# Shaping a nanobody against a nematode sugar transferase domain

The target is a nucleotide-diphospho-sugar transferase domain-containing protein from Strongyloidea. Its site combines a helix bearing charged and hydrophobic side chains with neighboring helices and loops.

Target sequence: MVLLQTMFRRHCVVAEVLKTTDWVLFIDADIGIVNPTRLIEEFIDTRYDLTFYDRFCSWEVAMGSYIVKNTQFSRSFLLNFANFETHLPDSFHGSDNGAIHAYLLETLMPESRREAHVCYSIWHQSTGFDDLFLYEACIRSILGSQRNFEKVRIVRKGTGWVRDIWITGSMWSPERDFMLHGMKESDRSAFPDGLFSKMRSLISSRFRWYPPLTKDLDLQQCSTGNVEWHYDMRLRVPRATVEEQLREMARVVELERWSALGRVKDYL

Starting nanobody: QLQLVESGGGLVQAGGSLRLSCTASGSTGSMGWFRQGPGKEREFVAVIFSDDGEAYYVDSVKGRFTISRDNAKNTLYLQMNSLKSEDTAVYYCAADDEDNTYRQYWGKGTRVTVSS

All structures and effects on binding are a prediction model's estimates, not measurements. Numbering is sequential along each chain and follows no antibody scheme. Every residue named with a number of 115 or higher is the target's; the rest are the binder's unless marked. Each mutant is compared with the template, the best design so far.

## The helix face around Trp258

Mutant 1. Is the variant with p.Ser30Asn, p.Val47Leu and p.Asp96Val a stronger binder?

Result: Yes, it is predicted to be stronger, and becomes the template. Asn30 hydrogen-bonds to target Glu254, and the longer Leu47 reaches Leu255 as well as Trp258. Position 96 gives up a salt bridge to Arg257 but stays against Trp258. Nonpolar neighbors plausibly suit that ring, though no single mutation can be credited.

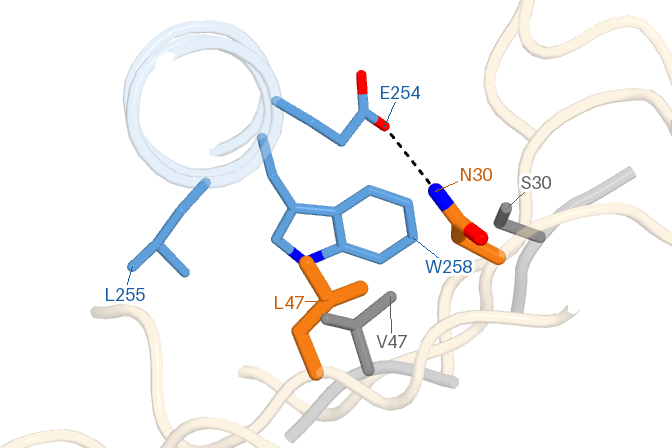
Mutations p.Val47Leu and p.Ser30Asn, old side chains gray and new ones orange, with target Glu254, Leu255 and Trp258 in blue. In every panel, a dashed line is a polar contact in that particular model; the description keeps to bonds found in a majority of the models.

Mutant 2. How does p.Gln104Leu compare with the template?

Result: It probably outperforms the template and is carried forward. In CDR3, the third binding loop, glutamine rests against target Leu261; leucine also reaches Trp258, suggesting a better match to this hydrophobic patch.

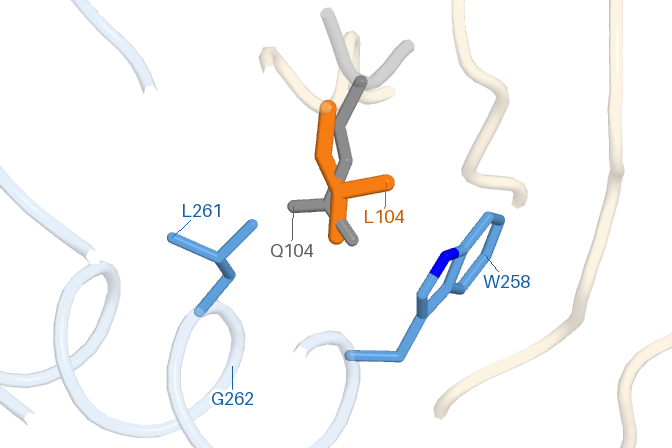
Mutation p.Gln104Leu with target Trp258, Leu261 and Gly262.

Mutant 3. Do p.Asn30Ser and p.Leu47Val help or hurt?

Result: Neither, by prediction, so the template stays. Val47 loses target Leu255, while Ser30 settles against Trp258. These shifts may be minor or may cancel.

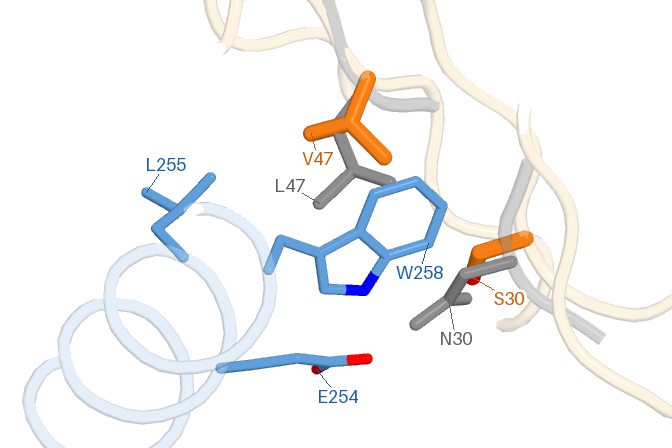
Mutations p.Leu47Val and p.Asn30Ser with target Glu254, Leu255 and Trp258.

Mutant 4. Will the target be bound less tightly after p.Ala94Phe and p.Leu104Met?

Result: Yes, far less tightly in the model. Met104 keeps leucine's partners and Phe94 still only grazes Trp258, but binder Phe34 loses its contact with that ring. Crowding at the base of CDR3 is one possible cause.

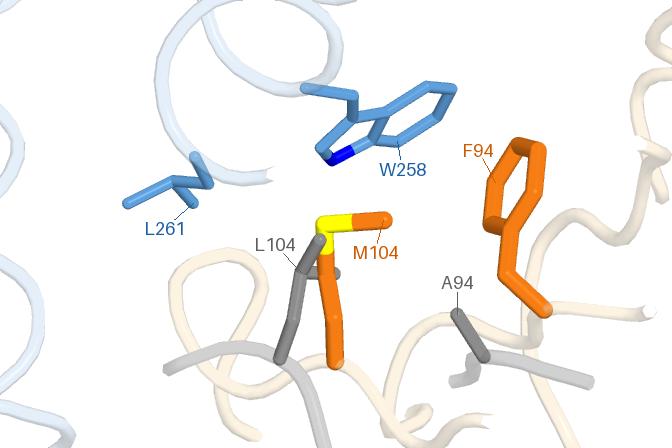
Mutations p.Leu104Met and p.Ala94Phe with target Trp258 and Leu261.

Mutant 5. Does the variant with p.Leu47Asn, p.Asp52Glu and p.Leu104Trp bind more tightly than the template?

Result: No, predicted binding is much weaker. Trp104 adds contact with Arg257, but polar Asn47 loses Leu255, and positions 51 and 52 in CDR2 both lose their salt bridges to Arg251. These losses may outweigh the gain.

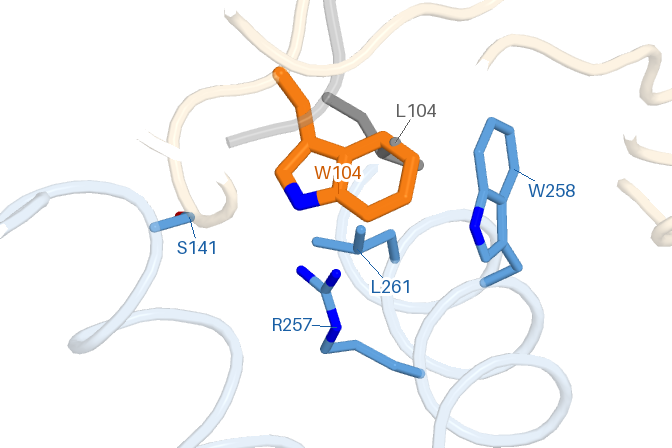
Mutation p.Leu104Trp with target Ser141, Arg257, Trp258 and Leu261.

## Charged flanks and the hydrophobic center

Mutant 6. How do p.Asp51Lys and p.Arg103Asp change affinity?

Result: They are expected to lower it. Each charge reversal removes a salt bridge, from position 51 to target Arg251 and from 103 to target Glu115. Either loss could be responsible.

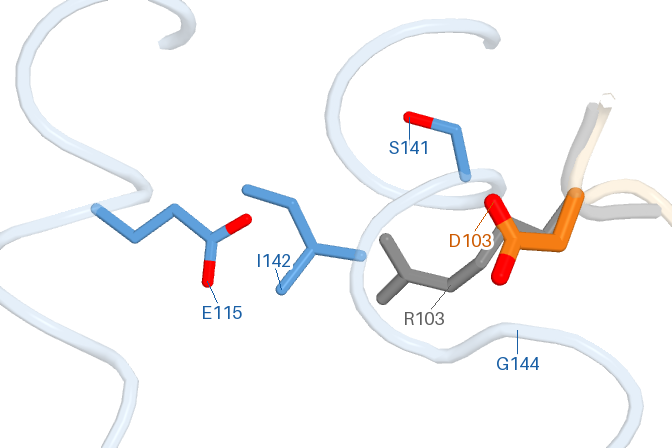
Mutation p.Arg103Asp with target Glu115, Ser141, Ile142 and Gly144.

Mutant 7. Is the variant with p.Glu54Gln, p.Val96Arg and p.Leu104Ile a stronger binder?

Result: No, it is predicted to be far weaker. Neutralizing binder Glu54 removes its salt bridge to Arg251. Arg96 pairs with Glu254 but brings positive charge near Arg257. Since Ile104 retains both hydrophobic partners, the charge changes are plausible, unproven causes.

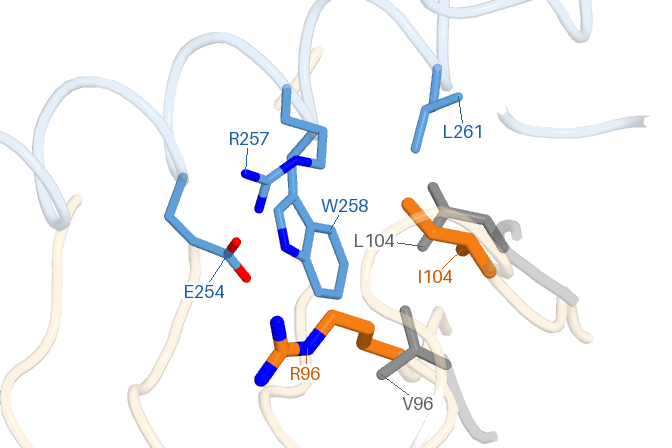
Mutations p.Leu104Ile and p.Val96Arg with target Glu254, Arg257, Trp258 and Leu261.

Mutant 8. How does p.Leu104Asp compare with the template?

Result: It probably underperforms. Aspartate hydrogen-bonds to Ser141 and still meets Leu261, but loses Trp258. As with glutamine, a polar group seems a poor substitute for leucine here.

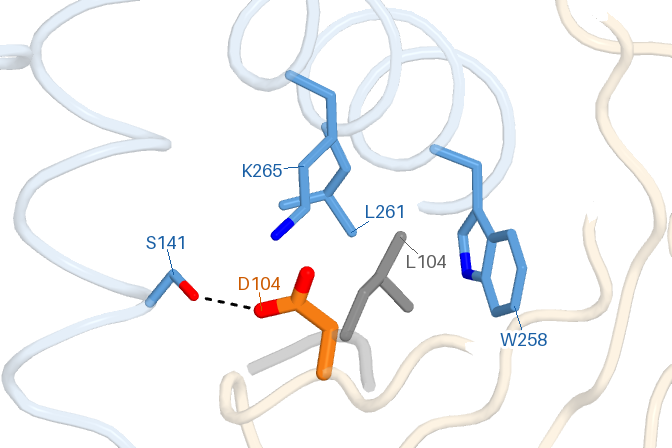
Mutation p.Leu104Asp with target Ser141, Trp258, Leu261 and Lys265.

Mutant 9. Does p.Ala94Ile help or hurt?

Result: It hurts predicted binding greatly. Isoleucine lies against Trp258, which alanine only brushes, so the contacts do not explain the drop. Together with the Phe94 mutant, it suggests limited room at this position.

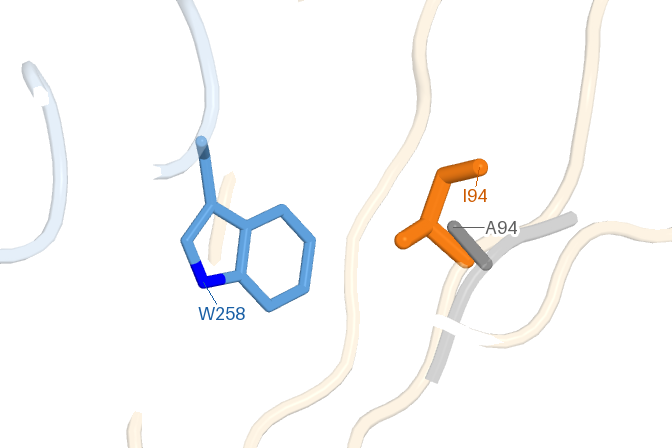
Mutation p.Ala94Ile with target Trp258.

## The target's loops and the adjoining helix

Mutant 10. Will the target be bound less tightly after p.Leu47Val, p.Asp51Glu and p.Thr101Glu?

Result: Yes, less tightly in the model. Val47 loses Leu255, Glu51 loses the Arg251 salt bridge despite keeping its charge, and Glu101 approaches the like-charged target Asp54. Any of these could contribute.

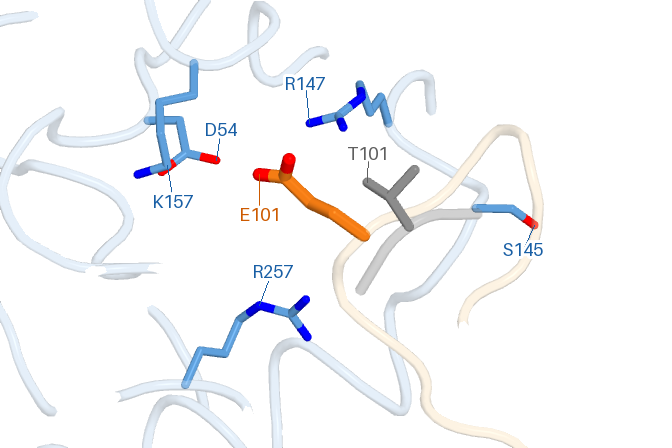
Mutation p.Thr101Glu with target Asp54, Ser145 and Arg257.

Mutant 11. Does the variant with p.Asn30Ser and p.Asp97Thr bind more tightly than the template?

Result: Yes, predicted binding is tighter, and this becomes the template. Ser30 hydrogen-bonds to Glu254, which asparagine only skims. Position 97 has no stable target contact before or after, yet nearby Asn100 gains Gly144 and the Ser141 backbone. Thr97 may influence the shape of CDR3, but neither mutation is tested alone.

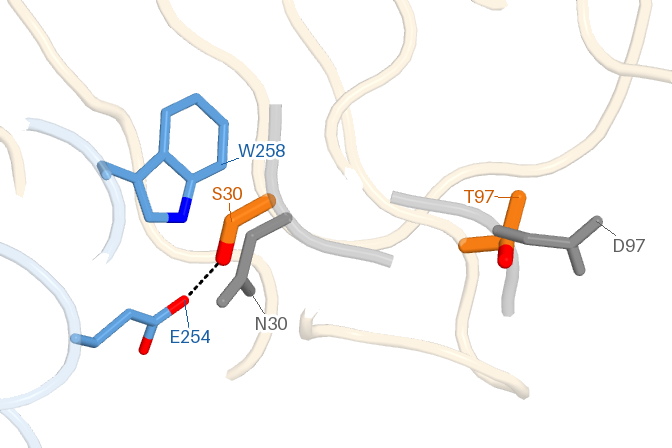
Mutations p.Asn30Ser and p.Asp97Thr with target Glu254 and Trp258.

Mutant 12. How do p.Gly32Tyr, p.Phe49Trp and p.Arg103Asn change affinity?

Result: They are expected to lower it sharply. The model cannot place this binder reliably, so its contacts are unknown. In the template, Gly32 borders Trp258, Phe49 lies along the helix and Arg103 pairs with Glu115, so added bulk and lost charge are both suspects.

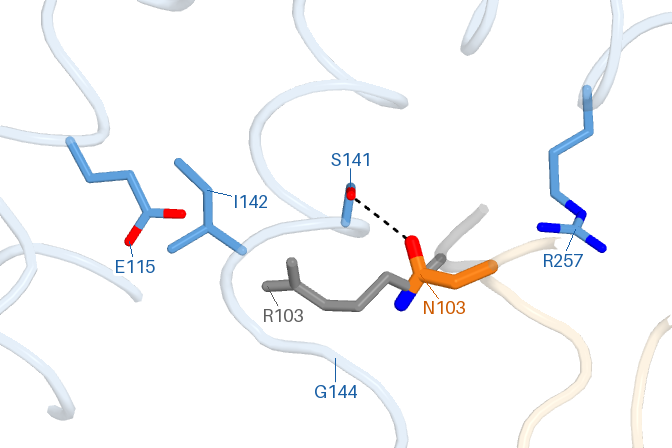
Mutation p.Arg103Asn with target Glu115, Ser141 and Gly144.

Mutant 13. Is the variant with p.Asn100Gln and p.Arg103Asn a stronger binder?

Result: No, it is predicted to be weaker. Position 100 trades hydrogen bonds to the Ser141 and Ser145 backbones for bonds to Arg147 and Lys157. Asn103 touches Gly144 but loses Glu115 and Ser141. The new contacts apparently fail to compensate.

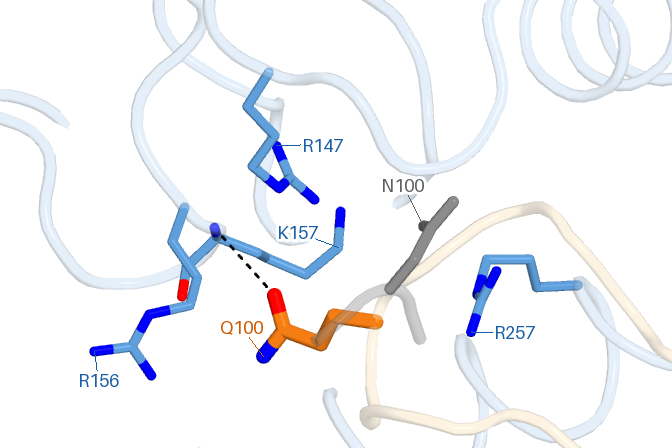
Mutation p.Asn100Gln, with the old binder laid onto the new pose, near target Arg147, Arg156, Lys157 and Arg257.

Mutant 14. How does p.Phe49Gly compare with the template?

Result: It probably underperforms by a wide margin. The CDR2 ring spans target Arg251, Glu254 and Leu255, whereas glycine holds none of them. Binder Asp51 also loses its salt bridge, suggesting that the ring both covers the helix and positions its own loop.

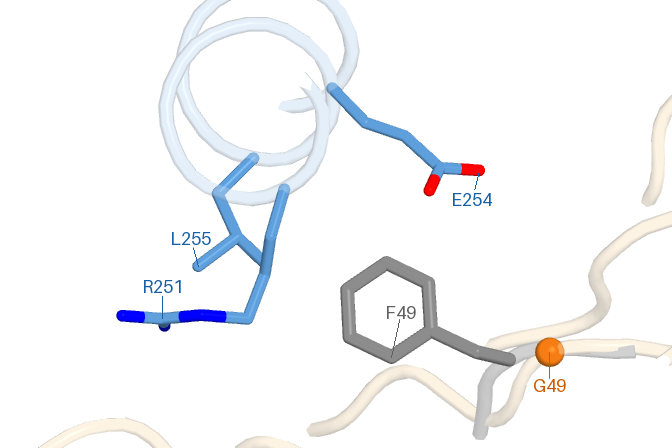
Mutation p.Phe49Gly with target Arg251, Glu254 and Leu255.

Mutant 15. Do p.Phe49Gln, p.Thr101Asn and p.Tyr102Glu help or hurt?

Result: They hurt predicted binding severely. Gln49 loses most of the ring's packing, while Asn101 keeps the Ser145 hydrogen bonds. Glu102 gains a salt bridge to Arg257, but leaves target Trp59 and Arg140 and puts negative charge beside target Asp54. Losing both aromatic rings is a likely explanation.

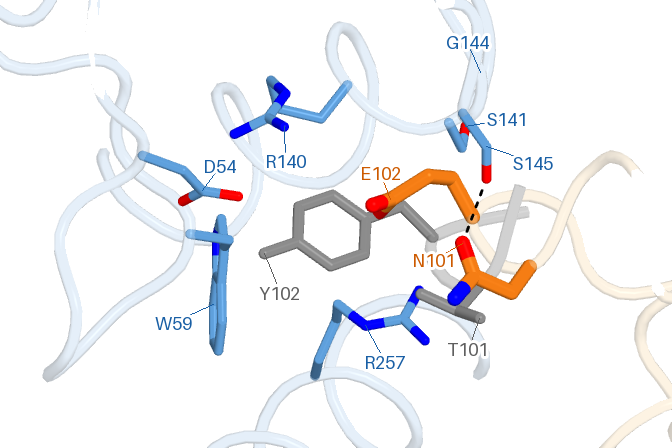
Mutations p.Tyr102Glu and p.Thr101Asn with target Asp54, Trp59, Arg140, Ser145 and Arg257.

Mutant 16. Will the target be bound less tightly after p.Gly32Ile, p.Ala95Ser and p.Arg103Gln?

Result: Yes, far less tightly in the model. Ile32 gains packing against Trp258, Ser95 loses a glancing contact with it, and Gln103 holds neither Glu115 nor Ser141. Crowding and the missing salt bridge may both matter.

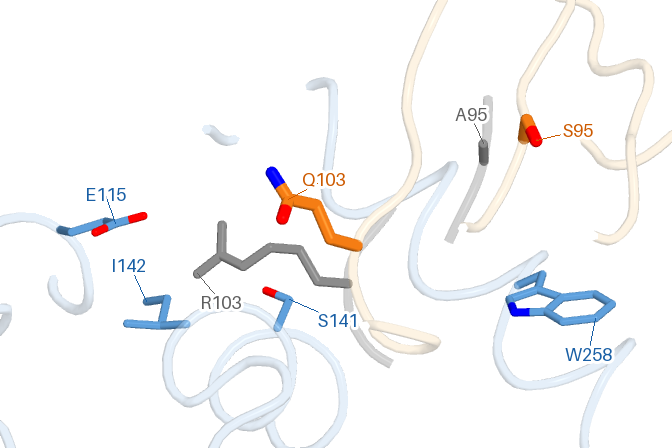
Mutations p.Arg103Gln and p.Ala95Ser with target Glu115, Ser141, Ile142 and Trp258.

## The whole interface

The best design is mutant 11, predicted to bind far better than the start, with a confidently modelled interface. It carries p.Val47Leu, p.Asp96Val, p.Asp97Thr and p.Gln104Leu, with position 30 back to serine.

Final sequence: QLQLVESGGGLVQAGGSLRLSCTASGSTGSMGWFRQGPGKEREFVALIFSDDGEAYYVDSVKGRFTISRDNAKNTLYLQMNSLKSEDTAVYYCAAVTEDNTYRLYWGKGTRVTVSS

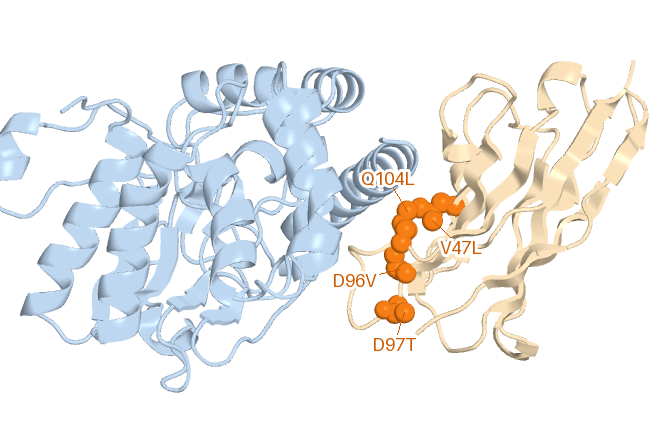
The final complex, target pale blue and binder pale orange, with side chains that differ from the start as orange spheres.

The predictions favor hydrophobic cover over target Leu255, Trp258 and Leu261. Single mutations support an aromatic Phe49 and an aliphatic Leu104; Leu47 and Val96 are supported only in combination.

Around this center, the combined mutations point to acidic binder residues Asp51, Asp52 and Glu54 facing target Arg251, and a positive Arg103 facing target Glu115. They also favor Asn100 for hydrogen bonds to the target's backbone and Tyr102 for packing against target Trp59 and Arg140.

The predictions disfavor bulk at 94, polar side chains at 104 and loss of the ring at 49. Less certainly, they argue against bulk at 32, longer acids at 51 and 52, positive charge at 96 and negative charge near target Asp54.